# Redesigning a minibinder against a YceI-like domain-containing protein

Our target was a YceI-like domain-containing protein from Chitinophagaceae.

Target sequence: MKRLWVVAAVLCMYSAAAQERFFTKTGTVRFYSKAPMEDIEAVNNTVTAVLDGSSGAFQFAVQMKGFQFRKALMQEHFNENYVESEKYPRAEFRGALTDKAAVAYGKDGTYNVVVKGRLSLHGITREVQAPGTLQVQGGRVTGKSNFTILLSDYNIAIPALVKDKLSNRITITIDLDLEPLKG

Starting binder: NILVIIIIIILYIVAIRNGISIEEYLYNVYFFLRKYKRGGLKTPEELIRYMRKILEEFKERGEERRAQ

Predicted starting complex, target first:
Amino acid sequence: MKRLWVVAAVLCMYSAAAQERFFTKTGTVRFYSKAPMEDIEAVNNTVTAVLDGSSGAFQFAVQMKGFQFRKALMQEHFNENYVESEKYPRAEFRGALTDKAAVAYGKDGTYNVVVKGRLSLHGITREVQAPGTLQVQGGRVTGKSNFTILLSDYNIAIPALVKDKLSNRITITIDLDLEPLKG
Amino acid sequence: NILVIIIIIILYIVAIRNGISIEEYLYNVYFFLRKYKRGGLKTPEELIRYMRKILEEFKERGEERRAQ
């Protein structure tokens, strides 16, 4: 009898902790590259992401074919010749807030954070550290981050003919409107 | 394939008319031939459709340059 109540109390405490998880299926990842031949910009609005408020764990996944370009030929080159989306259909990030205690999810406000983890792209995984903000408002969390990668770090080749005219450095902007996961 | 050669010539003429650099022209020809060689453009309709994508790009570049 008493041990059954202790087990029930422990289960209730775990259920309460699970309410600090946040999720989206409609996150935005934008990338931009300024280059002499053409500025390259693409947007993906179907990014999935999960943030665990208690542990600080953070993950996102991006379907590479979900990136939309203004010009159809550039989108075709991106998928077929650069990132090879048929062979490597997803980019994934797994990491955490470096200071999970910096964010109080029960208190509205804007919190400066740093996320560190591993980005898998084009079959290659690299460590990435990026600054960002988490805005807590009425139990919802809006996350924003801006960071850069090098295409060469992921074996994404720029043809020699245009090497001077396209950039190896890509700026990535992440914008997530996370909703609490309800138990 | 004679259609492939005709397409390369048409791309050249339109590139010149729109002020496309030789590097940008060769870039587009390179990927066109690469896709053709890999079997990604098998029918005349597919070849012409790909050419039209490149031509549209060249014309947009020319319009952007004139608007600046």

Every structure and change in binding you will meet here was computed, not measured.

## L26A, Y27I and E57Q

On the binder's second helix, L26 rested on the target's L161, while Y27 lay against M37, H77 and V162 and hydrogen-bonded to Y82. On its third helix, E57 paired with the target's K71. This mutant ended up binding worse in the prediction. Alanine hardly reached L161, isoleucine shifted toward L161 and K165, and glutamine met L73. Losing the hydrogen bond and the salt bridge may both have mattered.

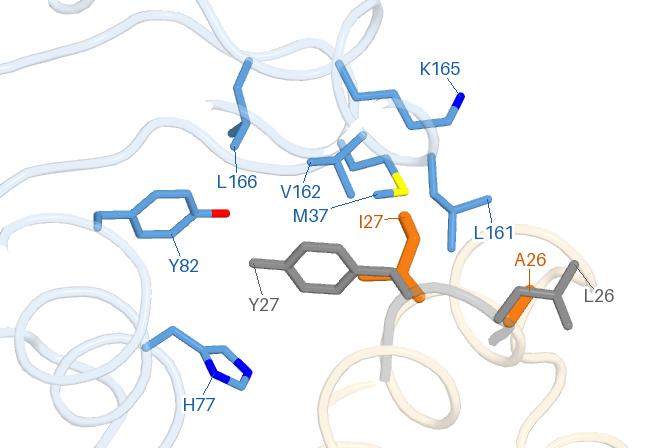
Y27I and L26A near the target's M37, H77, Y82 and L161, with old side chains gray, new ones orange and target residues blue. Dashes in these pictures mark polar contacts in a single prediction; some don't hold up in repeat predictions, and the text doesn't count them.

## E24R, F31W and K53R

The binder's E24 touched the target's M37, F31 sat against H77, N81 and P159, and K53 met L73 and paired with E76. When these mutations were introduced, predicted binding held steady, so we kept the starting design. R24 paired with the target's E38, tryptophan added Y82, and R53 still held E76. The binder's E57 lost K71, however, so gains and losses perhaps cancelled.

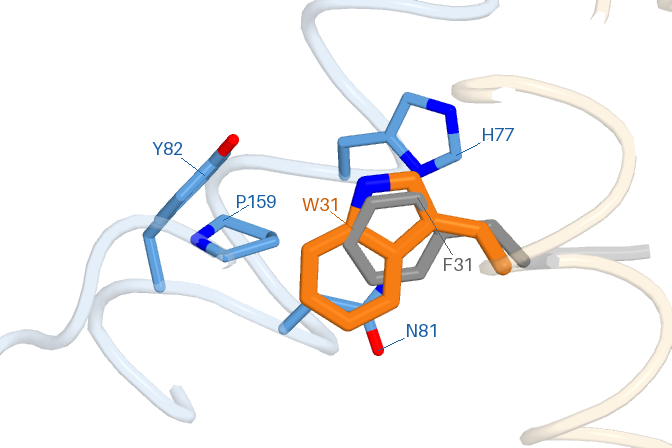
F31W beside the target's H77, N81, Y82 and P159.

## E23T, Y27N and R61P

Besides Y27, this mutant changed the binder's E23, which leaned on the target's K165, and R61, which hydrogen-bonded to the backbone of M37. Predicted affinity decreased sharply, and the binder could not be placed reliably. Asparagine lacks tyrosine's broad ring and proline disrupts helices, so either could have been responsible.

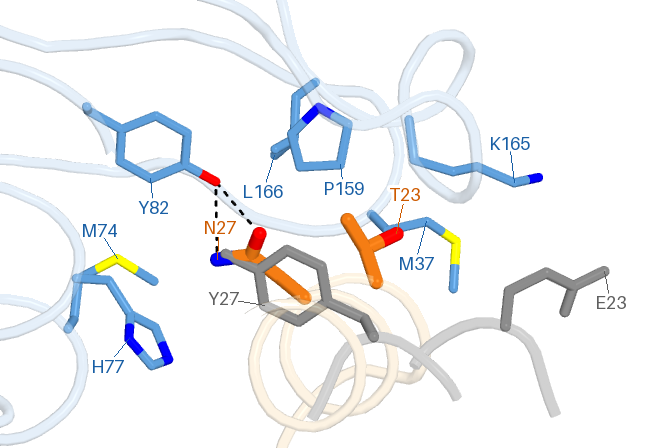
Y27N and E23T near the target's M37, H77, Y82 and K165.

## F31Y, Y50M and E60Q

Here the binder's F31 changed along with Y50, which lay on the target's L73 and E76, and E60, which grazed K71. The combination seemed to hurt modelled binding badly, leaving no trustworthy complex. Removing the ring at 50 or adding a hydroxyl at 31 may have spoiled the packing.

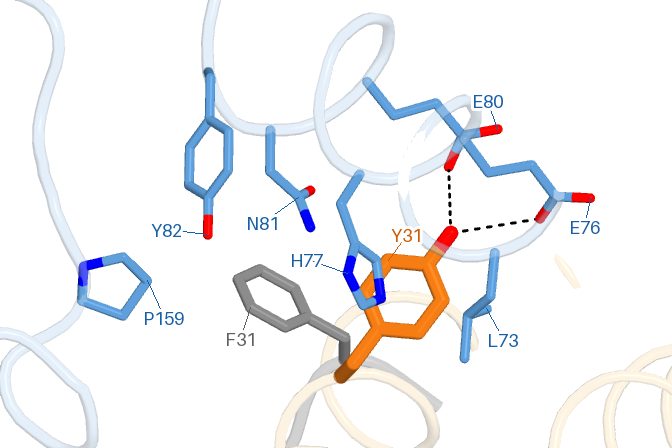
F31Y with the target's H77, N81, Y82 and P159.

## K53G, I54T and E60I

On the third helix, K53 held the target's E76, while I54 brushed L73 and E60 brushed K71. In this mutant, the predicted bond with the target was far weaker than in the best design so far, and its position was uncertain. Glycine cannot form a salt bridge, and it probably loosened the helix too.

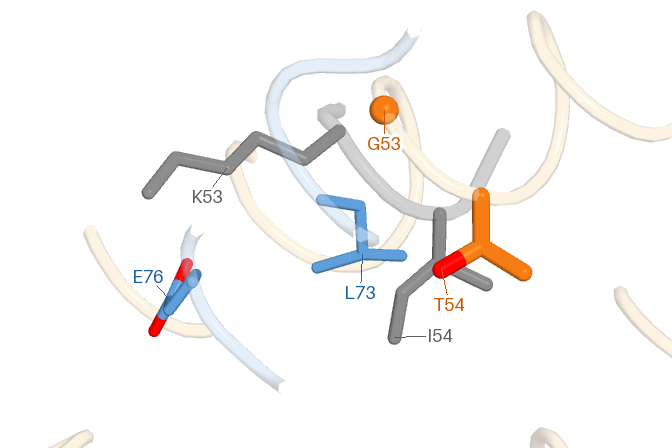
K53G and I54T by the target's L73 and E76.

## K35N and E64D

The binder's K35 formed salt bridges to the target's E76 and E80, whereas E64 only skimmed K71. With both replaced, the binder ended up binding far worse in the model, with no dependable arrangement. I would suspect K35N, which took a positive charge away from an acidic patch, though it was never tried alone.

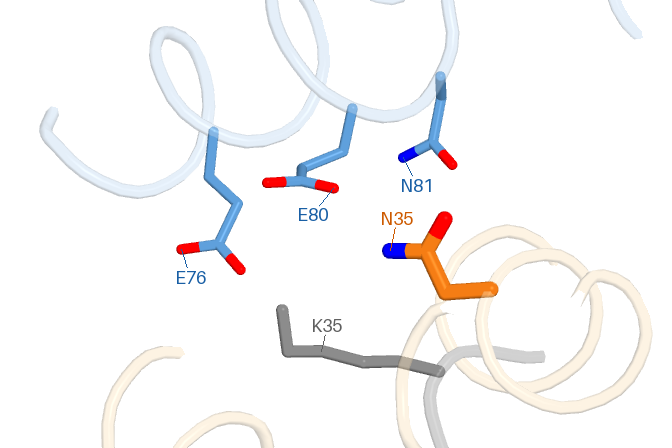
K35N facing the target's E76, E80 and N81.

## L26Y, K53L and R61S

The outgoing binder residues touched the target's L161, its L73 and E76, and its M37 backbone, respectively. When these mutations went in, predicted binding declined. Tyrosine still rested on L161, but leucine scarcely met L73 or E76, and serine only grazed K71. The lost polar contacts were the likelier cost.

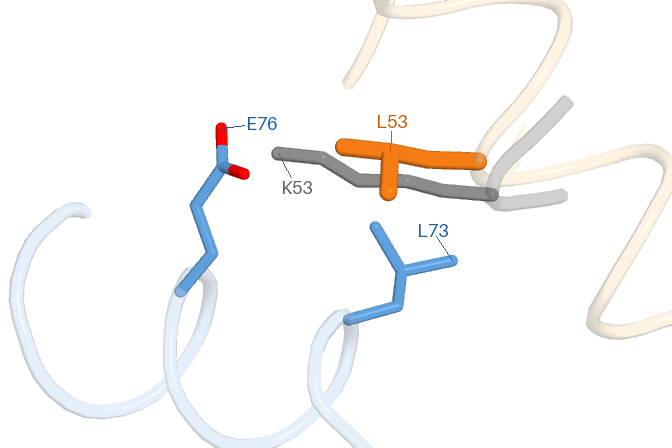
K53L next to the target's L73 and E76.

## E24L, Y27F and F31Q

All along the second helix, these binder residues had covered the target's M37, H77 and their neighbours. Predicted affinity decreased steeply, and no reliable complex emerged. Phenylalanine lacks the hydroxyl that could bond to the target's Y82, and glutamine made a nonpolar position polar. Both were plausible causes.

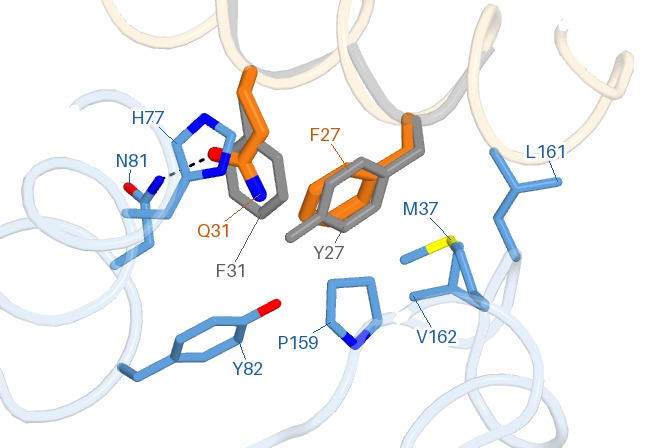
Y27F and F31Q among the target's M37, H77, N81 and Y82.

## E57H, E60Y and R61W

The binder's E57 and E60 lay by the target's K71, and R61 reached the M37 backbone. These mutations seemed to hurt predicted binding severely, and the binder's placement became doubtful. Bulky rings presumably suited this charged edge less well than flexible, charged side chains.

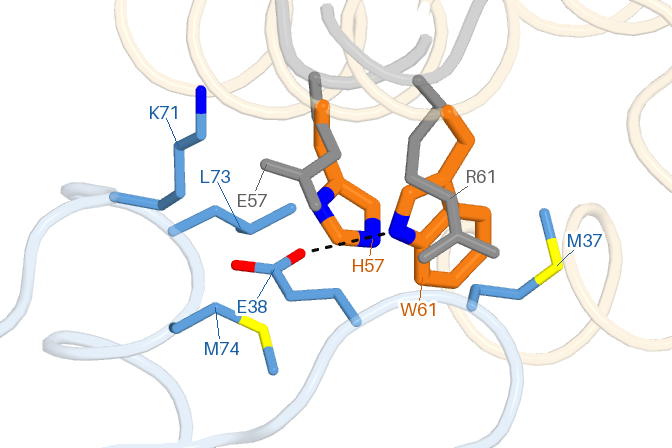
E57H and R61W near the target's M37, E38 and K71.

## L26A, K35I and E57D

Before these mutations, the binder's L26 touched the target's L161, K35 held E76 and E80, and E57 held K71. The modelled bond was much weaker than in the best design so far, with no credible structure to inspect. Position 35 had again lost its charge, a possible cause alongside the smaller side chain at 26.

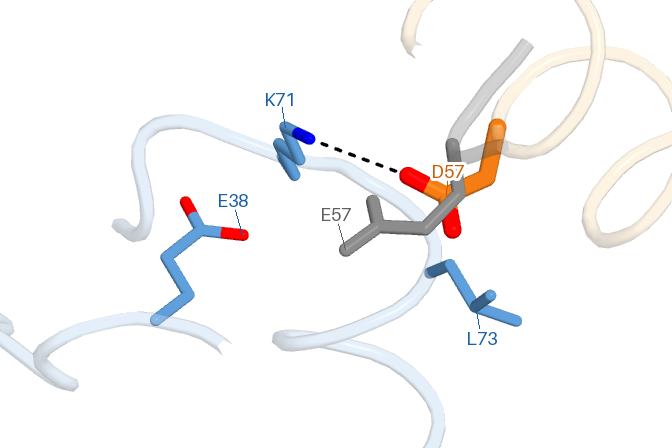
E57D with the target's E38, K71 and L73.

## I22K, L55V and E57D

The binder's I22 and L55 made no lasting target contact. E57 paired with the target's K71 but also sat near the like-charged E38. This time the binder ended up binding better in the prediction, and the mutant became the best design so far. D57 settled against L73, while the binder's R61 traded the M37 backbone for a salt bridge to E38 and contact with K71. Shortening the acid may have eased repulsion, though the other mutations could have acted through the fold.

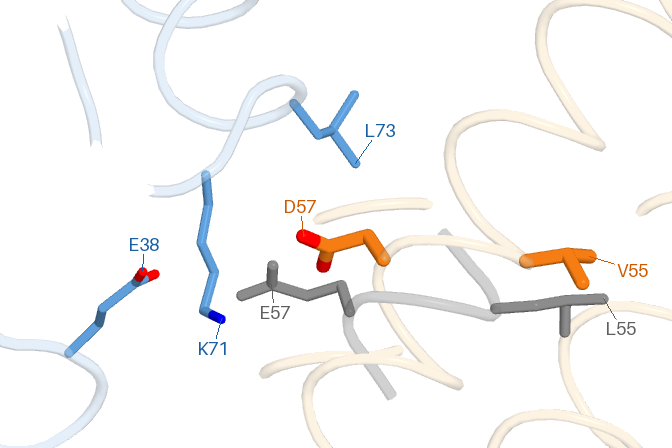
E57D and L55V near the target's E38, K71 and L73.

## E24K, K53R and R61N

In our new reference, E24 touched the target's M37, K53 held E76, and R61 held E38. With these mutations introduced, computed binding declined. K24 reached E38 but also approached the positive K71, R53 kept E76, and N61 barely met K71. Since K53R had appeared in a neutral mutant, the new repulsion or the loss of R61 looked more suspect.

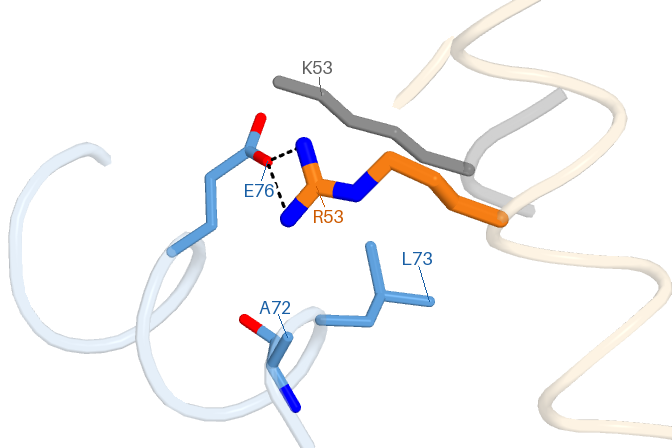
K53R beside the target's A72, L73 and E76.

## E23T and R34K

On the second helix, E23 now only brushed the target's V162 and K165, and R34 brushed N81. Predicted affinity increased, and we carried both mutations forward. T23 lightly touched M37, L161, V162 and K165, while K34 still grazed N81. Such faint contacts did not explain the gain.

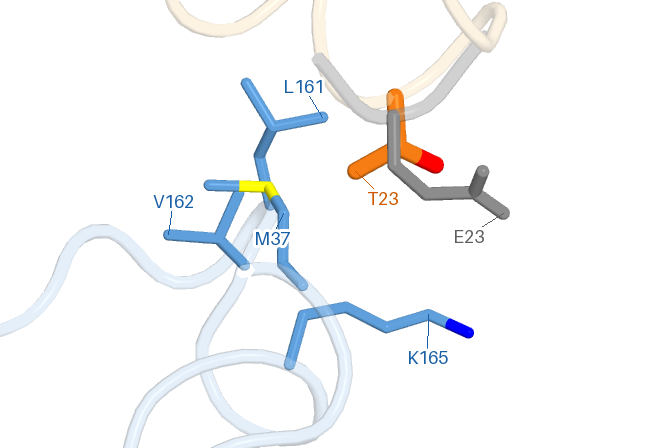
E23T among the target's M37, L161, V162 and K165.

## K53E, E60D and E64Y

The binder's K53 paired with the target's E76, E60 skimmed K71, and E64 now formed salt bridges to R70 and K71. This set seemed to hurt predicted binding greatly. E53 faced E76 with the same charge, D60 remained marginal, and Y64 made no steady contact. Attraction had turned into repulsion at one spot and vanished at another, which probably explained the drop.

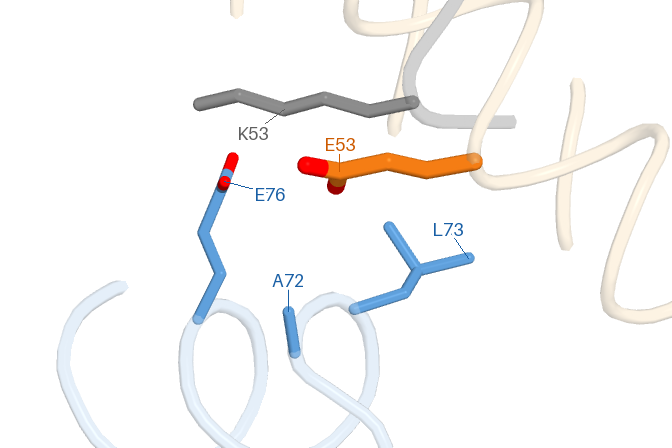
K53E by the target's A72, L73 and E76.

## R38L, R61A and E64A

The binder's R38 grazed the target's N81, R61 paired with the target's E38, and E64 held R70 and K71. In this mutant, the predicted bond was far weaker than in the best design so far, and no convincing complex formed. Stripping the salt bridges from this end of the third helix was the likely reason.

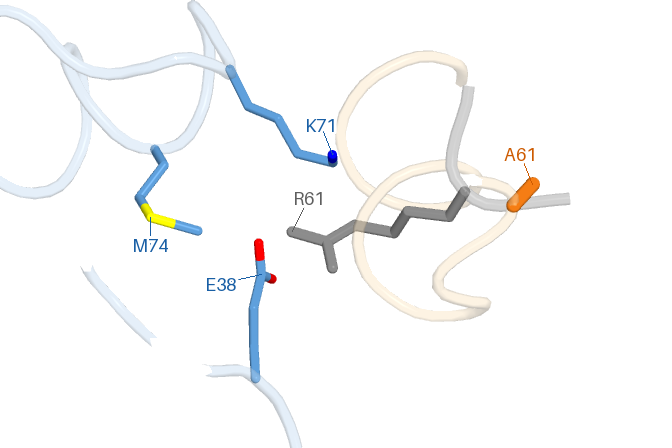
R61A, laid onto the earlier design's pose, with the target's E38, K71 and M74.

## N28Y and Y30A

On the second helix, N28 barely reached the target's L73 and H77, and Y30 rested on P159. The binder ended up binding worse in the model. Y28 did press against L73 and H77, but A30 lost touch with the target. The new ring perhaps failed to repay the loss of the old one.

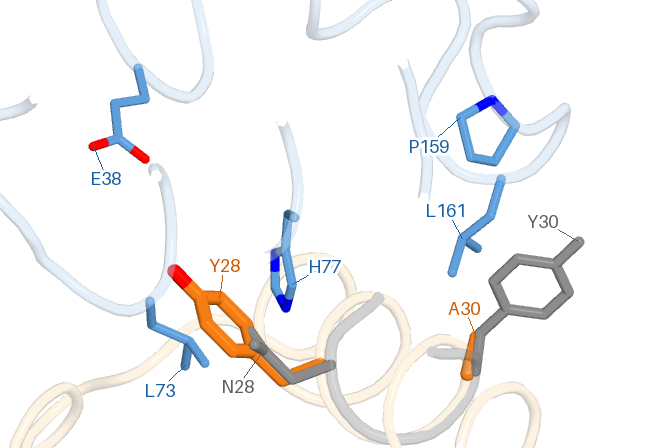
N28Y and Y30A near the target's L73, H77 and P159.

## I16K, N28E and F31M

The binder's I16, on the first helix, had no steady target contact. N28 skimmed the target's L73 and H77, and F31 covered H77, N81, Y82 and P159. When these mutations were introduced, predicted binding improved, and we kept them. K16 stayed clear of the target. E28 lay against L73 and H77 and hydrogen-bonded to the histidine, while M31 kept all but P159. The binder's Y27 also regained H77, although R61 lost E38. A closer fit around H77 may have helped, but no single mutation could take the credit.

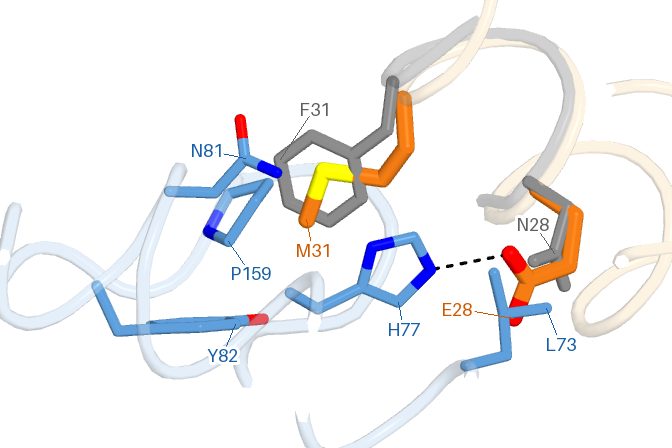
F31M and N28E around the target's L73, H77, N81 and Y82.

## What this target wants from a binder

That last mutant was the best overall, predicted to bind far better than the start, with a confidently modelled interface. It carried I16K, I22K, E23T, N28E, F31M, R34K, L55V and E57D.

Final binder: NILVIIIIIILYIVAKRNGISKTEYLYEVYMFLKKYKRGGLKTPEELIRYMRKIVEDFKERGEERRAQ

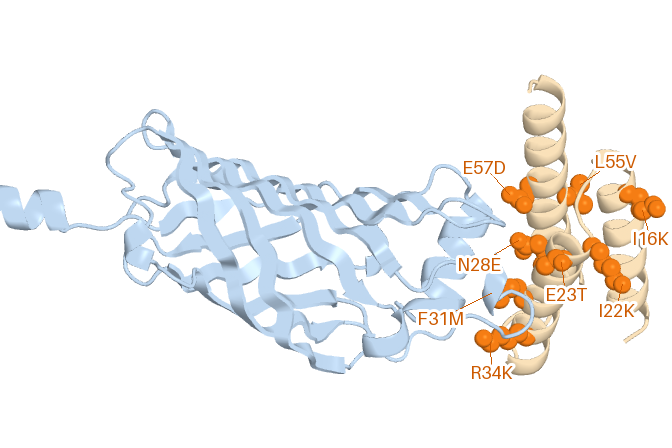
The final complex, with the target pale blue, the binder pale orange and side chains that differ from the start as orange spheres.

On the second helix, the predictions favored covering the target's M37, H77, P159 and L161. That meant tyrosine at 27, bonded to the target's Y82, with leucine at 26, a ring at 30 and a sizeable, largely nonpolar residue at 31. Glutamate at 28 offered a hydrogen bond to H77.

Around that patch, they favored complementary charges: positive residues at binder positions 35 and 53 for the target's E76 and E80, and acids at 60 and 64 for its R70 and K71. Y50 lay against the target's E76, and I54 and D57 against L73. Every mutant that replaced R61 fared worse, although its final contacts did not show why.

The predictions argued against neutralizing 35, neutralizing or reversing 53, replacing Y27, crowding the charged edge with rings, and putting glycine or proline in the third helix. Because mutations always came in groups, these were tendencies: E23T and E57D each appeared in both a much weaker and a stronger predicted binder.